Student: The target is a four-helix bundle protein from a Pseudomonadota bacterium, possibly just one domain of it.

Target sequence: MSFASFSRPAYINSFRRIIMPFAFEELHVYQVALKWVALSNALTYTPRFNLKRTILDQLGRASLSIPLNIAEGNGRWHDAEKKQYFRIARGSIFECVAIIQVLKSIGEIPEPRFSECYSCLEQLSKMMAGLIKSVE

Starting minibinder, 90 residues: MPDLSDEEKRRRAVAALRRALAVLVERSAAEPRRWKRAHGSPAPGSSPAELRRFLRRASRDPRPLREAPEPVRPVNAAIARLYRLLRELE

Predicted starting complex, target first:
Amino acid sequence: MSFASFSRPAYINSFRRIIMPFAFEELHVYQVALKWVALSNALTYTPRFNLKRTILDQLGRASLSIPLNIAEGNGRWHDAEKKQYFRIARGSIFECVAIIQVLKSIGEIPEPRFSECYSCLEQLSKMMAGLIKSVE
Amino acid sequence: MPDLSDEEKRRRAVAALRRALAVLVERSAAEPRRWKRAHGSPAPGSSPAELRRFLRRASRDPRPLREAPEPVRPVNAAIARLYRLLRELE
Repeated sequence: MSFASFSRPAYINSFRRIIMPFAFEELHVYQVALKWVALSNALTYTPRFNLKRTILDQLGRASLSIPLNIAEGNGRWHDAEKKQYFRIARGSIFECVAIIQVLKSIGEIPEPRFSECYSCLEQLSKMMAGLIKSVE
Repeated sequence: MPDLSDEEKRRRAVAALRRALAVLVERSAAEPRRWKRAHGSPAPGSSPAELRRFLRRASRDPRPLREAPEPVRPVNAAIARLYRLLRELE
């Protein structure tokens, strides 16, 4: 256990994980969930439509729910609790898929960006299914 | 000019959200049957139509949703939030 070997300031490391302070940070599914949060945040930068803020607010909440519930489940002692949190994260992944389909339908996501987002969410969905299975 | 009016965007958003909800409700209604096959014991379930009605109501009053069985509850909470979004867009 050595946090001290990586001494860069917190501001410089805002997009980098601090080396091994928590076990969930080593999970690949958690790392991909953080990538999704970054992708989804890029979608929230340019409002062009009166109801877009409502849609983007829900996307933001659903997006943050994914890594937070992965981390929470990873920290739980009992498999039943772990699975509950992991299933909440999985539900939020599906919620994000629905919302980006809505954004695409109104011209707020161009096709290359939609494909990137969808691929990330599809990867997360598969990894979450594997994670849930691993605690059964 | 390719820009859609706000009203056309609203109509497209509603239509897209309804399509996504239909898929998610069908998947959620199938989950209890997959549970029975995998675990050898029944899990609670309902038809897609009954589940849709339940989740539309749960978007306003989530109490019965919080009491639903664990394997179904988390996905159903997400679906109920999407029905709330649908109501806000309509």

What does the site look like?

Tutor: It is mostly helical. Target F49, L51, I55, F94, A98, I99, V102 and I106 supply hydrophobic surface, alongside polar Q58, Q84, R87, E95 and S105. The binder meets it with helices 1 and 4. Nothing here is measured: structures and binding outcomes alike are predictions.

Student: Each mutant puts replacements into the best binder so far, the working design. Take E26R in helix 1 with V72H and N76F in helix 4, where none of the old residues steadily touches the target. What's the effect on binding?

Tutor: Positive, by prediction, so this becomes the working design. The new side chains make no lasting target contact either, and binder E70 loosens from target Q84. The contacts don't explain the gain.

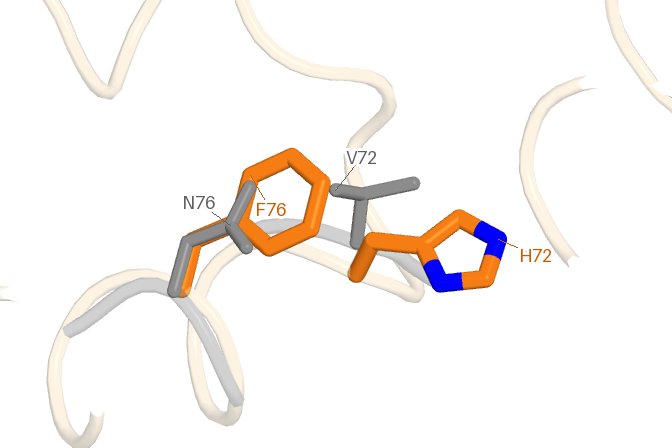
V72H and N76F, with old side chains gray and new ones orange; target residues, blue in close-ups, are too distant to appear here. Only one of the repeated predictions is pictured each time, with dashes for its possible hydrogen bonds; the text follows the consensus of the predictions, so the two can differ.

Student: In helix 4, E70 grazes target Q84, P71 rests on target R87, and R81 has a salt bridge to target E95 and a backbone hydrogen bond with Q58. Would E70N, P71D and R81H hold the target more firmly?

Tutor: No, less firmly in the model, so the working design stays. N70 brushes target Q84 and R87, D71 still meets R87, and H81 hydrogen-bonds to E95. Histidine is shorter and usually neutral, so losing the salt bridge may be the cost, though neighbouring contacts shift too.

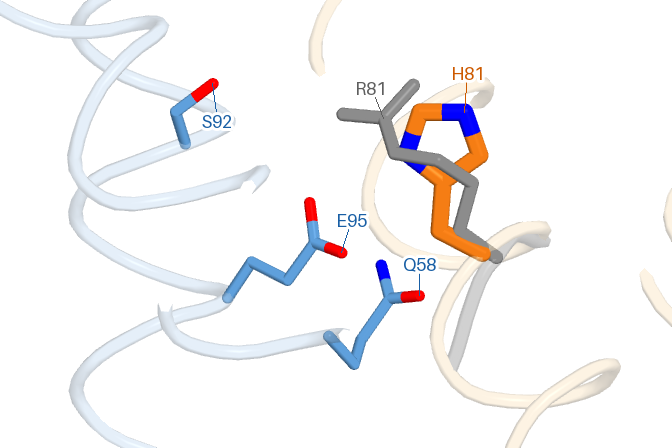
R81H beside target Q58, S92 and E95.

Student: Summarise the consequence of P32V, R52E and E70R. P32 in helix 1 and R52 in helix 2 lack steady target contacts, while E70 skims target Q84.

Tutor: Enhanced predicted binding, and all three are carried forward. R70 lies against target Q84 and forms a backbone hydrogen bond with it; V32 and E52 remain out of contact. Exchanging the glutamate at this edge may help, but its share can't be separated from the others.

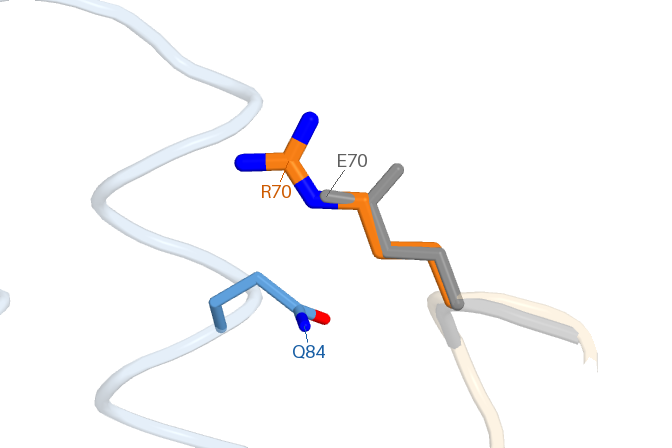
E70R beside target Q84.

Student: Binder R27 has no stable target partner, A78 sits on target G91, and E88 just reaches target T54. Is the R27K, A78Q, E88Q mutant worse than the working design?

Tutor: Yes, it is predicted to be far worse. Q78 contacts target G91 and hydrogen-bonds to S92, but binder R81 loses its packing on target E95. K27 and Q88 add no contacts. Alanine facing glycine lets helices approach closely, so glutamine may be too bulky.

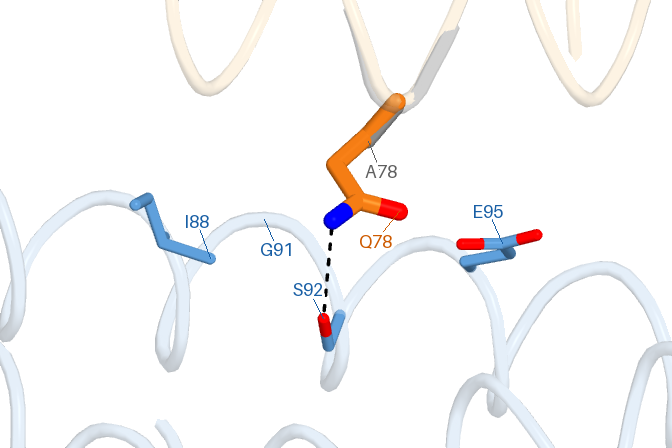
A78Q with target I88, G91, S92 and E95.

Student: Sort R12V, R81P and L85V as stronger, weaker or unchanged. R12 in helix 1 has a backbone hydrogen bond with target S105, R81 pairs with target E95, and L85 covers target I55 and Q58.

Tutor: Much weaker, as computed, with no reliable placement on the target. Proline lacks the backbone NH that a helix needs, so distortion of helix 4 is one plausible cause.

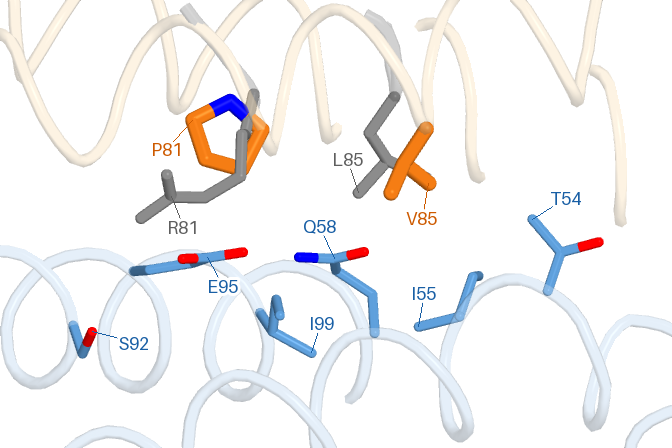
L85V and R81P with target T54, I55, Q58, E95 and I99.

Student: K9 lies on target F49 and I106, R10 on target L51, and L82 among target E95, A98 and I99. Following K9Y, R10F and L82R, how does the binder compare?

Tutor: It is expected to bind far worse, and its position is too uncertain to read contacts from. L82R would push a charge into a largely hydrophobic spot, a likely penalty, though the new aromatics could also contribute.

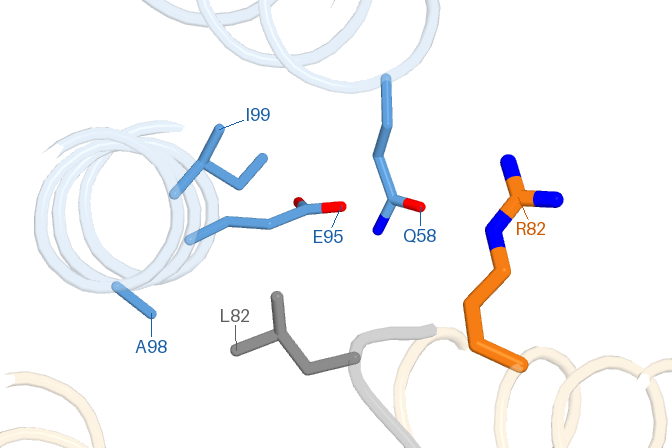
L82R, laid onto the earlier design's pose, with target Q58, E95, A98 and I99.

Student: What's the effect of K9E, L82Y and E88D? Again K9 meets target F49 and I106, L82 meets E95, A98 and I99, and binder E88 grazes target T54.

Tutor: Strongly negative in the prediction, with no dependable bound arrangement. Tyrosine may be too large for the leucine's space, and the charge reversal at binder position 9 may add to the harm.

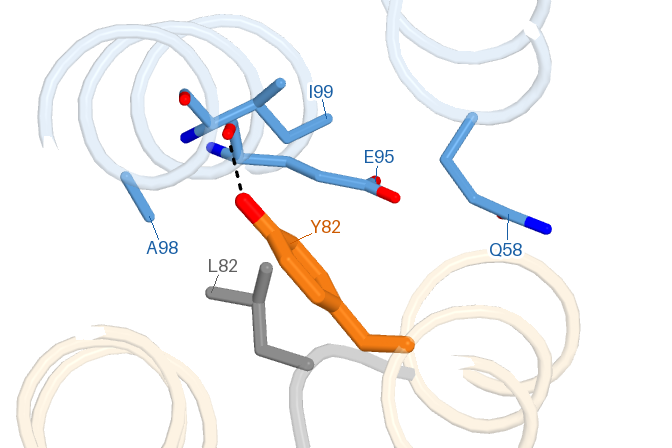
L82Y with target Q58, E95, A98 and I99.

Student: A20 faces target A98, R81 bridges to target E95, and L89 covers target L51 and I55. Would A20P, R81L and L89M give a firmer hold?

Tutor: No, a much looser one is predicted, and no clear docking emerges. Proline probably disturbs helix 1, while leucine cannot reproduce the arginine's salt bridge.

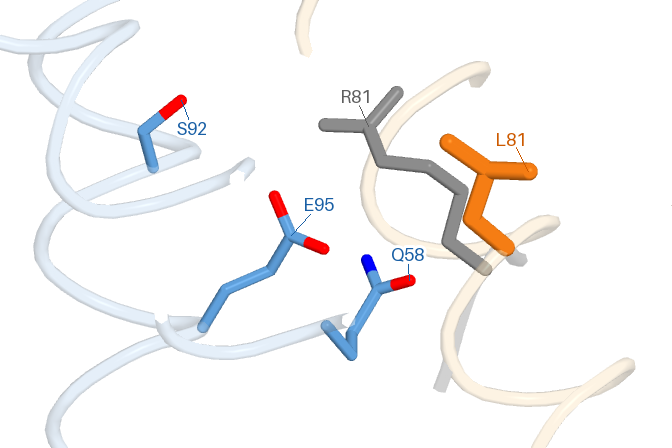
R81L near target Q58, S92 and E95.

Student: Sum up A16N, R81V and L89K. The old residues touch target V102, target Q58 and E95, and target L51 and I55, respectively.

Tutor: Greatly reduced binding in the model, without a trustworthy complex. The chemistry looks mismatched both ways: polar side chains would face hydrophobic surface, and valine would face an acid.

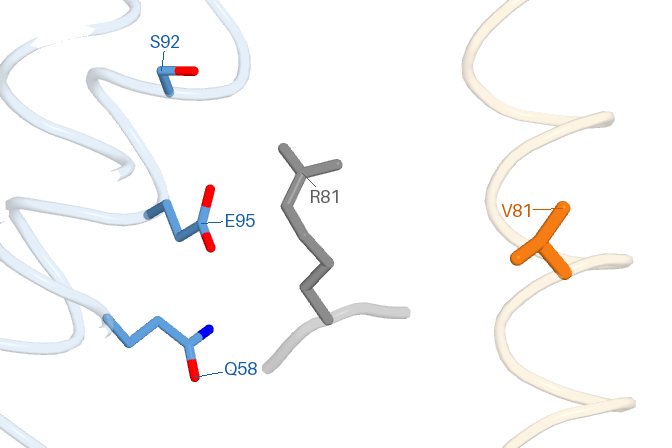
R81V, laid onto the earlier design's pose, with target Q58, S92 and E95.

Student: L17 leans on target V102, R70 on target Q84, and R81 on target E95. Does the L17M, R70Y, R81L mutant bind worse than the working design?

Tutor: Yes, far worse by prediction, and where it sits is unresolved. Losing R81 recurs among the poorer mutants, which suggests its polar contacts matter, although it is never replaced alone.

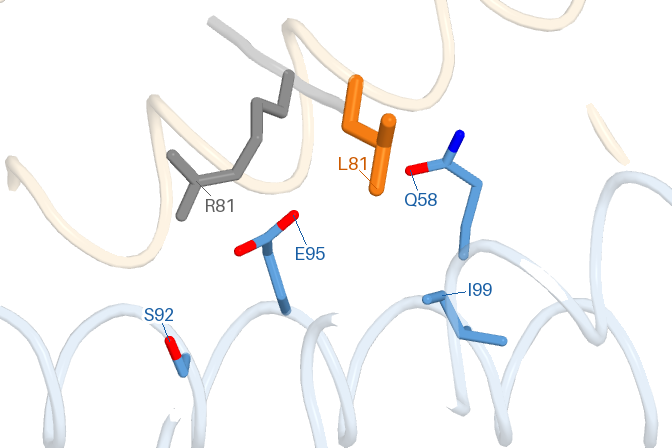
R81L with target Q58, S92, E95 and I99.

Student: In the working design, loop residue L4 touches target I106, A20 faces target A98, and E31 forms a salt bridge with target R90. Stronger, weaker or unchanged for L4I, A20L and E31D?

Tutor: Much weaker, as modelled. L20 reaches target Q101 as well as A98, but I4 only skims I106 and D31 loses the bridge. Binder R12 also leaves target S105, and binder L24 leaves target F94. Extra bulk at position 20 may be propping helix 1 away.

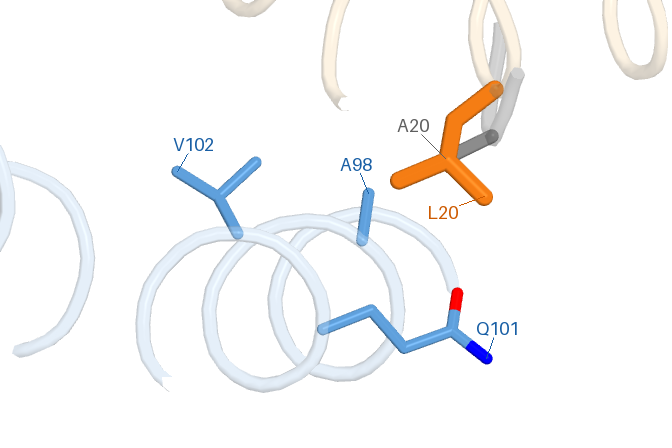
A20L with target A98, Q101 and V102.

Student: R70 bonds with target Q84, P74 rests on target R87 and I88, and L89 on target L51 and I55. How does the binder compare after R70I, P74H and L89E?

Tutor: Its computed binding is far worse. H74 keeps the proline's partners, but I70 loses contact and E89 hardly reaches target L51. Binder R81 and L82 shed contacts too. A charge beside that hydrophobic patch may help unseat helix 4.

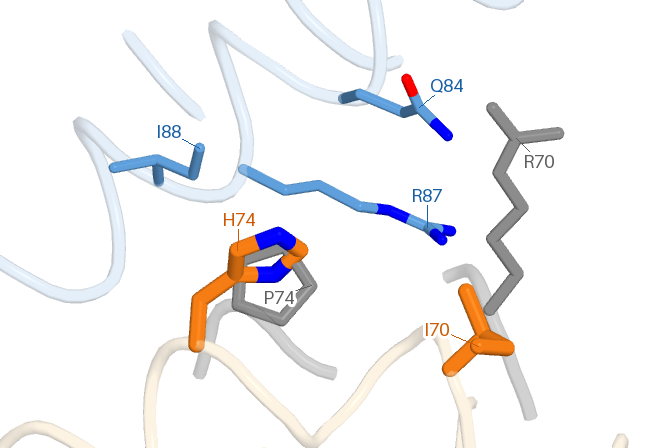
P74H and R70I with target Q84, R87 and I88.

Student: What effect do L17Y, R70K and P71S have? The old residues lie against target V102, Q84 and R87, in that order.

Tutor: A strongly negative one is predicted. Y17 still meets target V102, while K70 and S71 merely brush their partners. Binder R81 loses its bond with target Q58, and L82 its contact with target I99. Tyrosine's bulk or the loss of proline's rigidity could be shifting the fit.

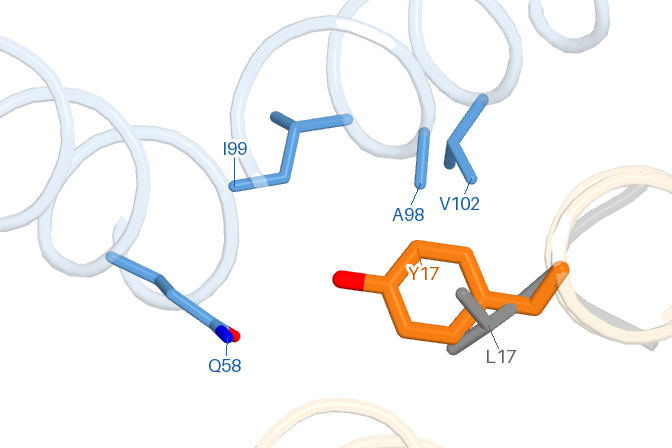
L17Y with target Q58, A98, I99 and V102.

Student: Binder M1 has no regular target contact, K9 touches target F49 and I106, and L85 target I55 and Q58. Would M1G, K9R and L85M hold on more firmly?

Tutor: No, about as firmly in the prediction, so they aren't kept. M85 retains the leucine's partners and adds target I99. R9 keeps target I106, loses F49 and approaches the like-charged target R48. Both replacements preserve side-chain character, which may explain the tolerance.

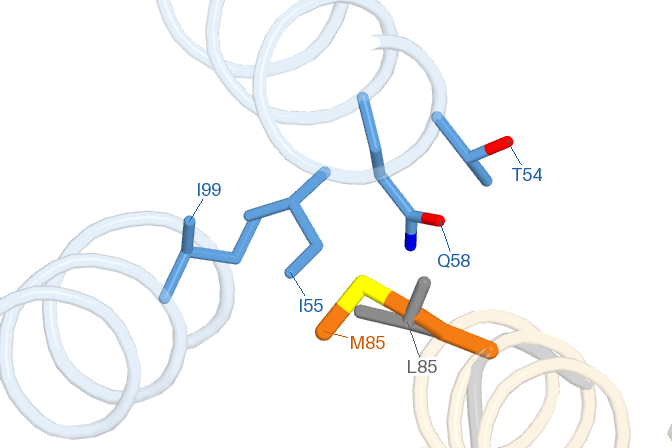
L85M with target T54, I55, Q58 and I99.

Student: Summarise R10F, A20Y and P74L, where R10 contacts target L51, A20 target A98, and P74 target R87 and I88.

Tutor: Sharply reduced predicted binding. F10 keeps its partner, Y20 adds target V97 and Q101, and L74 adds target Q84. Although some other contacts form, binder L17 leaves target V102, and R70 and R81 lose their backbone hydrogen bonds. The larger side chains may gain surface by displacing their neighbours.

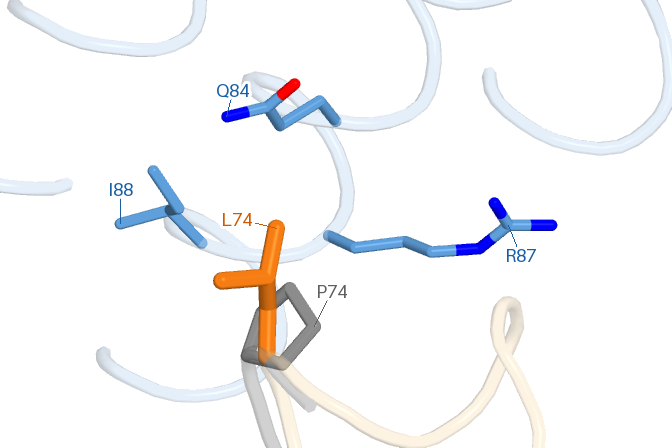
P74L with target Q84, R87 and I88.

Student: R12 bonds with target S105, L24 lies on target F94, and L85 on target I55 and Q58. Is the R12F, L24V, L85V mutant a worse binder?

Tutor: Yes, it is modelled as far worse, with no convincing position on the target. Valine is shorter than leucine and less favourable in helices, so both contact helices may suffer; losing R12 could matter too.

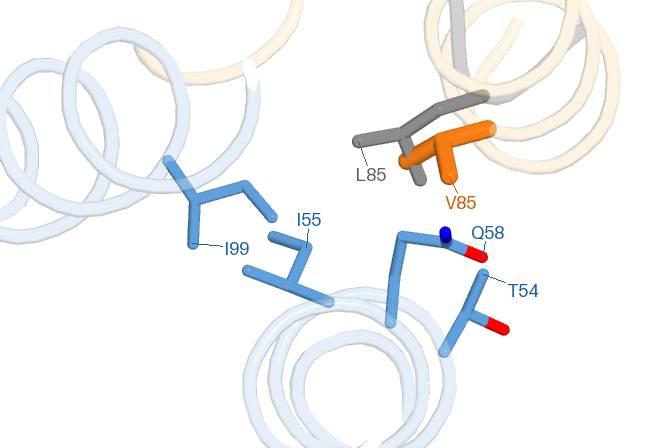
L85V with target T54, I55, Q58 and I99.

Student: Which bin takes K9H, A16W and V75T: stronger, weaker or unchanged? K9 meets target F49 and I106, A16 target V102, and V75 target F94.

Tutor: Far weaker, by prediction, and the bound geometry is uncertain. Tryptophan probably overfills the alanine's space, while threonine would bring a hydroxyl to a hydrophobic contact.

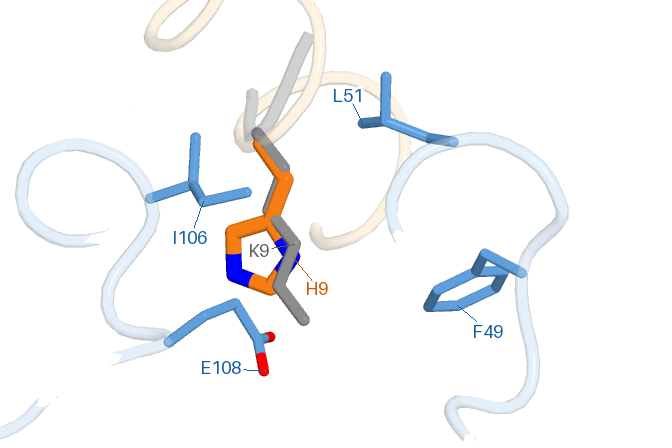
K9H with target F49, L51, I106 and E108.

Student: M1 has no steady partner, E31 pairs with target R90, and R70 bonds with target Q84. Following M1S, E31D and R70Q, how does binding compare?

Tutor: It is predicted to be comparable, and the working design stands. S1 stays out of contact, D31 loses the salt bridge and Q70 only grazes target Q84. Those peripheral polar contacts therefore seem dispensable.

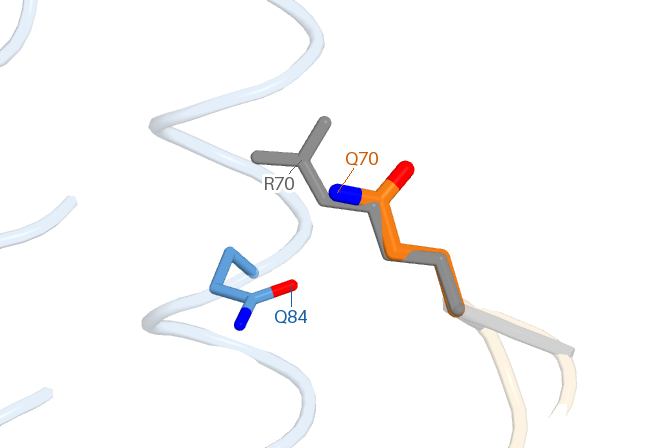
R70Q beside target Q84.

Student: What about K9R, E31D and L85F? K9 rests on target F49 and I106, E31 pairs with target R90, and L85 covers target I55 and Q58.

Tutor: Neutral, as computed, so they aren't adopted. F85 adds target T54, R9 keeps its partners but nears the positive target R48, and D31 loses the bridge. Binder R10, R81 and L82 give up their links to target L51, Q58 and I99, respectively. Position 85 appears to accept a larger hydrophobic residue. Similar losses accompany much poorer mutants, so contacts alone don't explain the outcome.

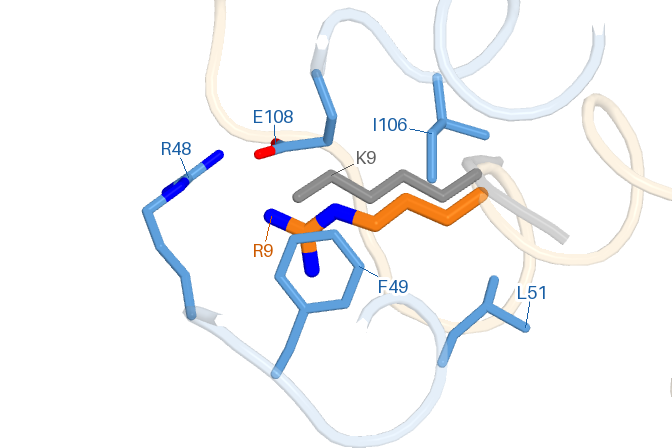
K9R with target R48, F49, L51, I106 and E108.

Student: Which design is best overall?

Tutor: The one carrying E26R, V72H and N76F together with P32V, R52E and E70R. It is predicted to bind far better than the start, with a confidently modelled interface. Among its replacements, only R70 steadily touches the target.

Final sequence: MPDLSDEEKRRRAVAALRRALAVLVRRSAAEVRRWKRAHGSPAPGSSPAELERFLRRASRDPRPLREAPRPHRPVFAAIARLYRLLRELE

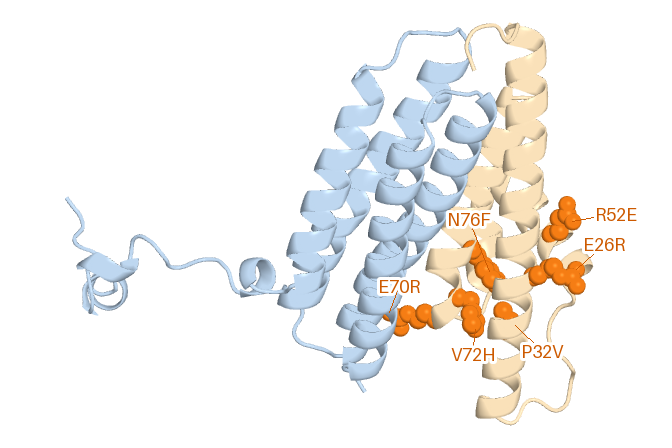
The final complex, with the target pale blue, the binder pale orange and side chains that differ from the start as orange spheres.

Student: So what does this target want from a binder?

Tutor: The replacements come in groups, so individual roles are inferences. The predictions favor small binder residues where the helices approach closely: A16, A20 and A78, against target V102, A98 and G91. Around them they favor hydrophobic side chains: L17 on target V102, L24 and V75 on target F94, L82 on target A98 and I99, and L89 on target L51 and I55. They also favor keeping R81 for target E95 and Q58, R12 for target S105, and P71 and P74 beside target R87.

There is room for leucine, methionine or phenylalanine at binder position 85, lysine or arginine at 9, either acid at 31, and arginine or glutamine at 70. Positions outside the interface are worth exploring too. The predictions favor avoiding bulk at the alanines, new prolines within the contact helices, charges at 82 or 89, and valine in place of interface leucines.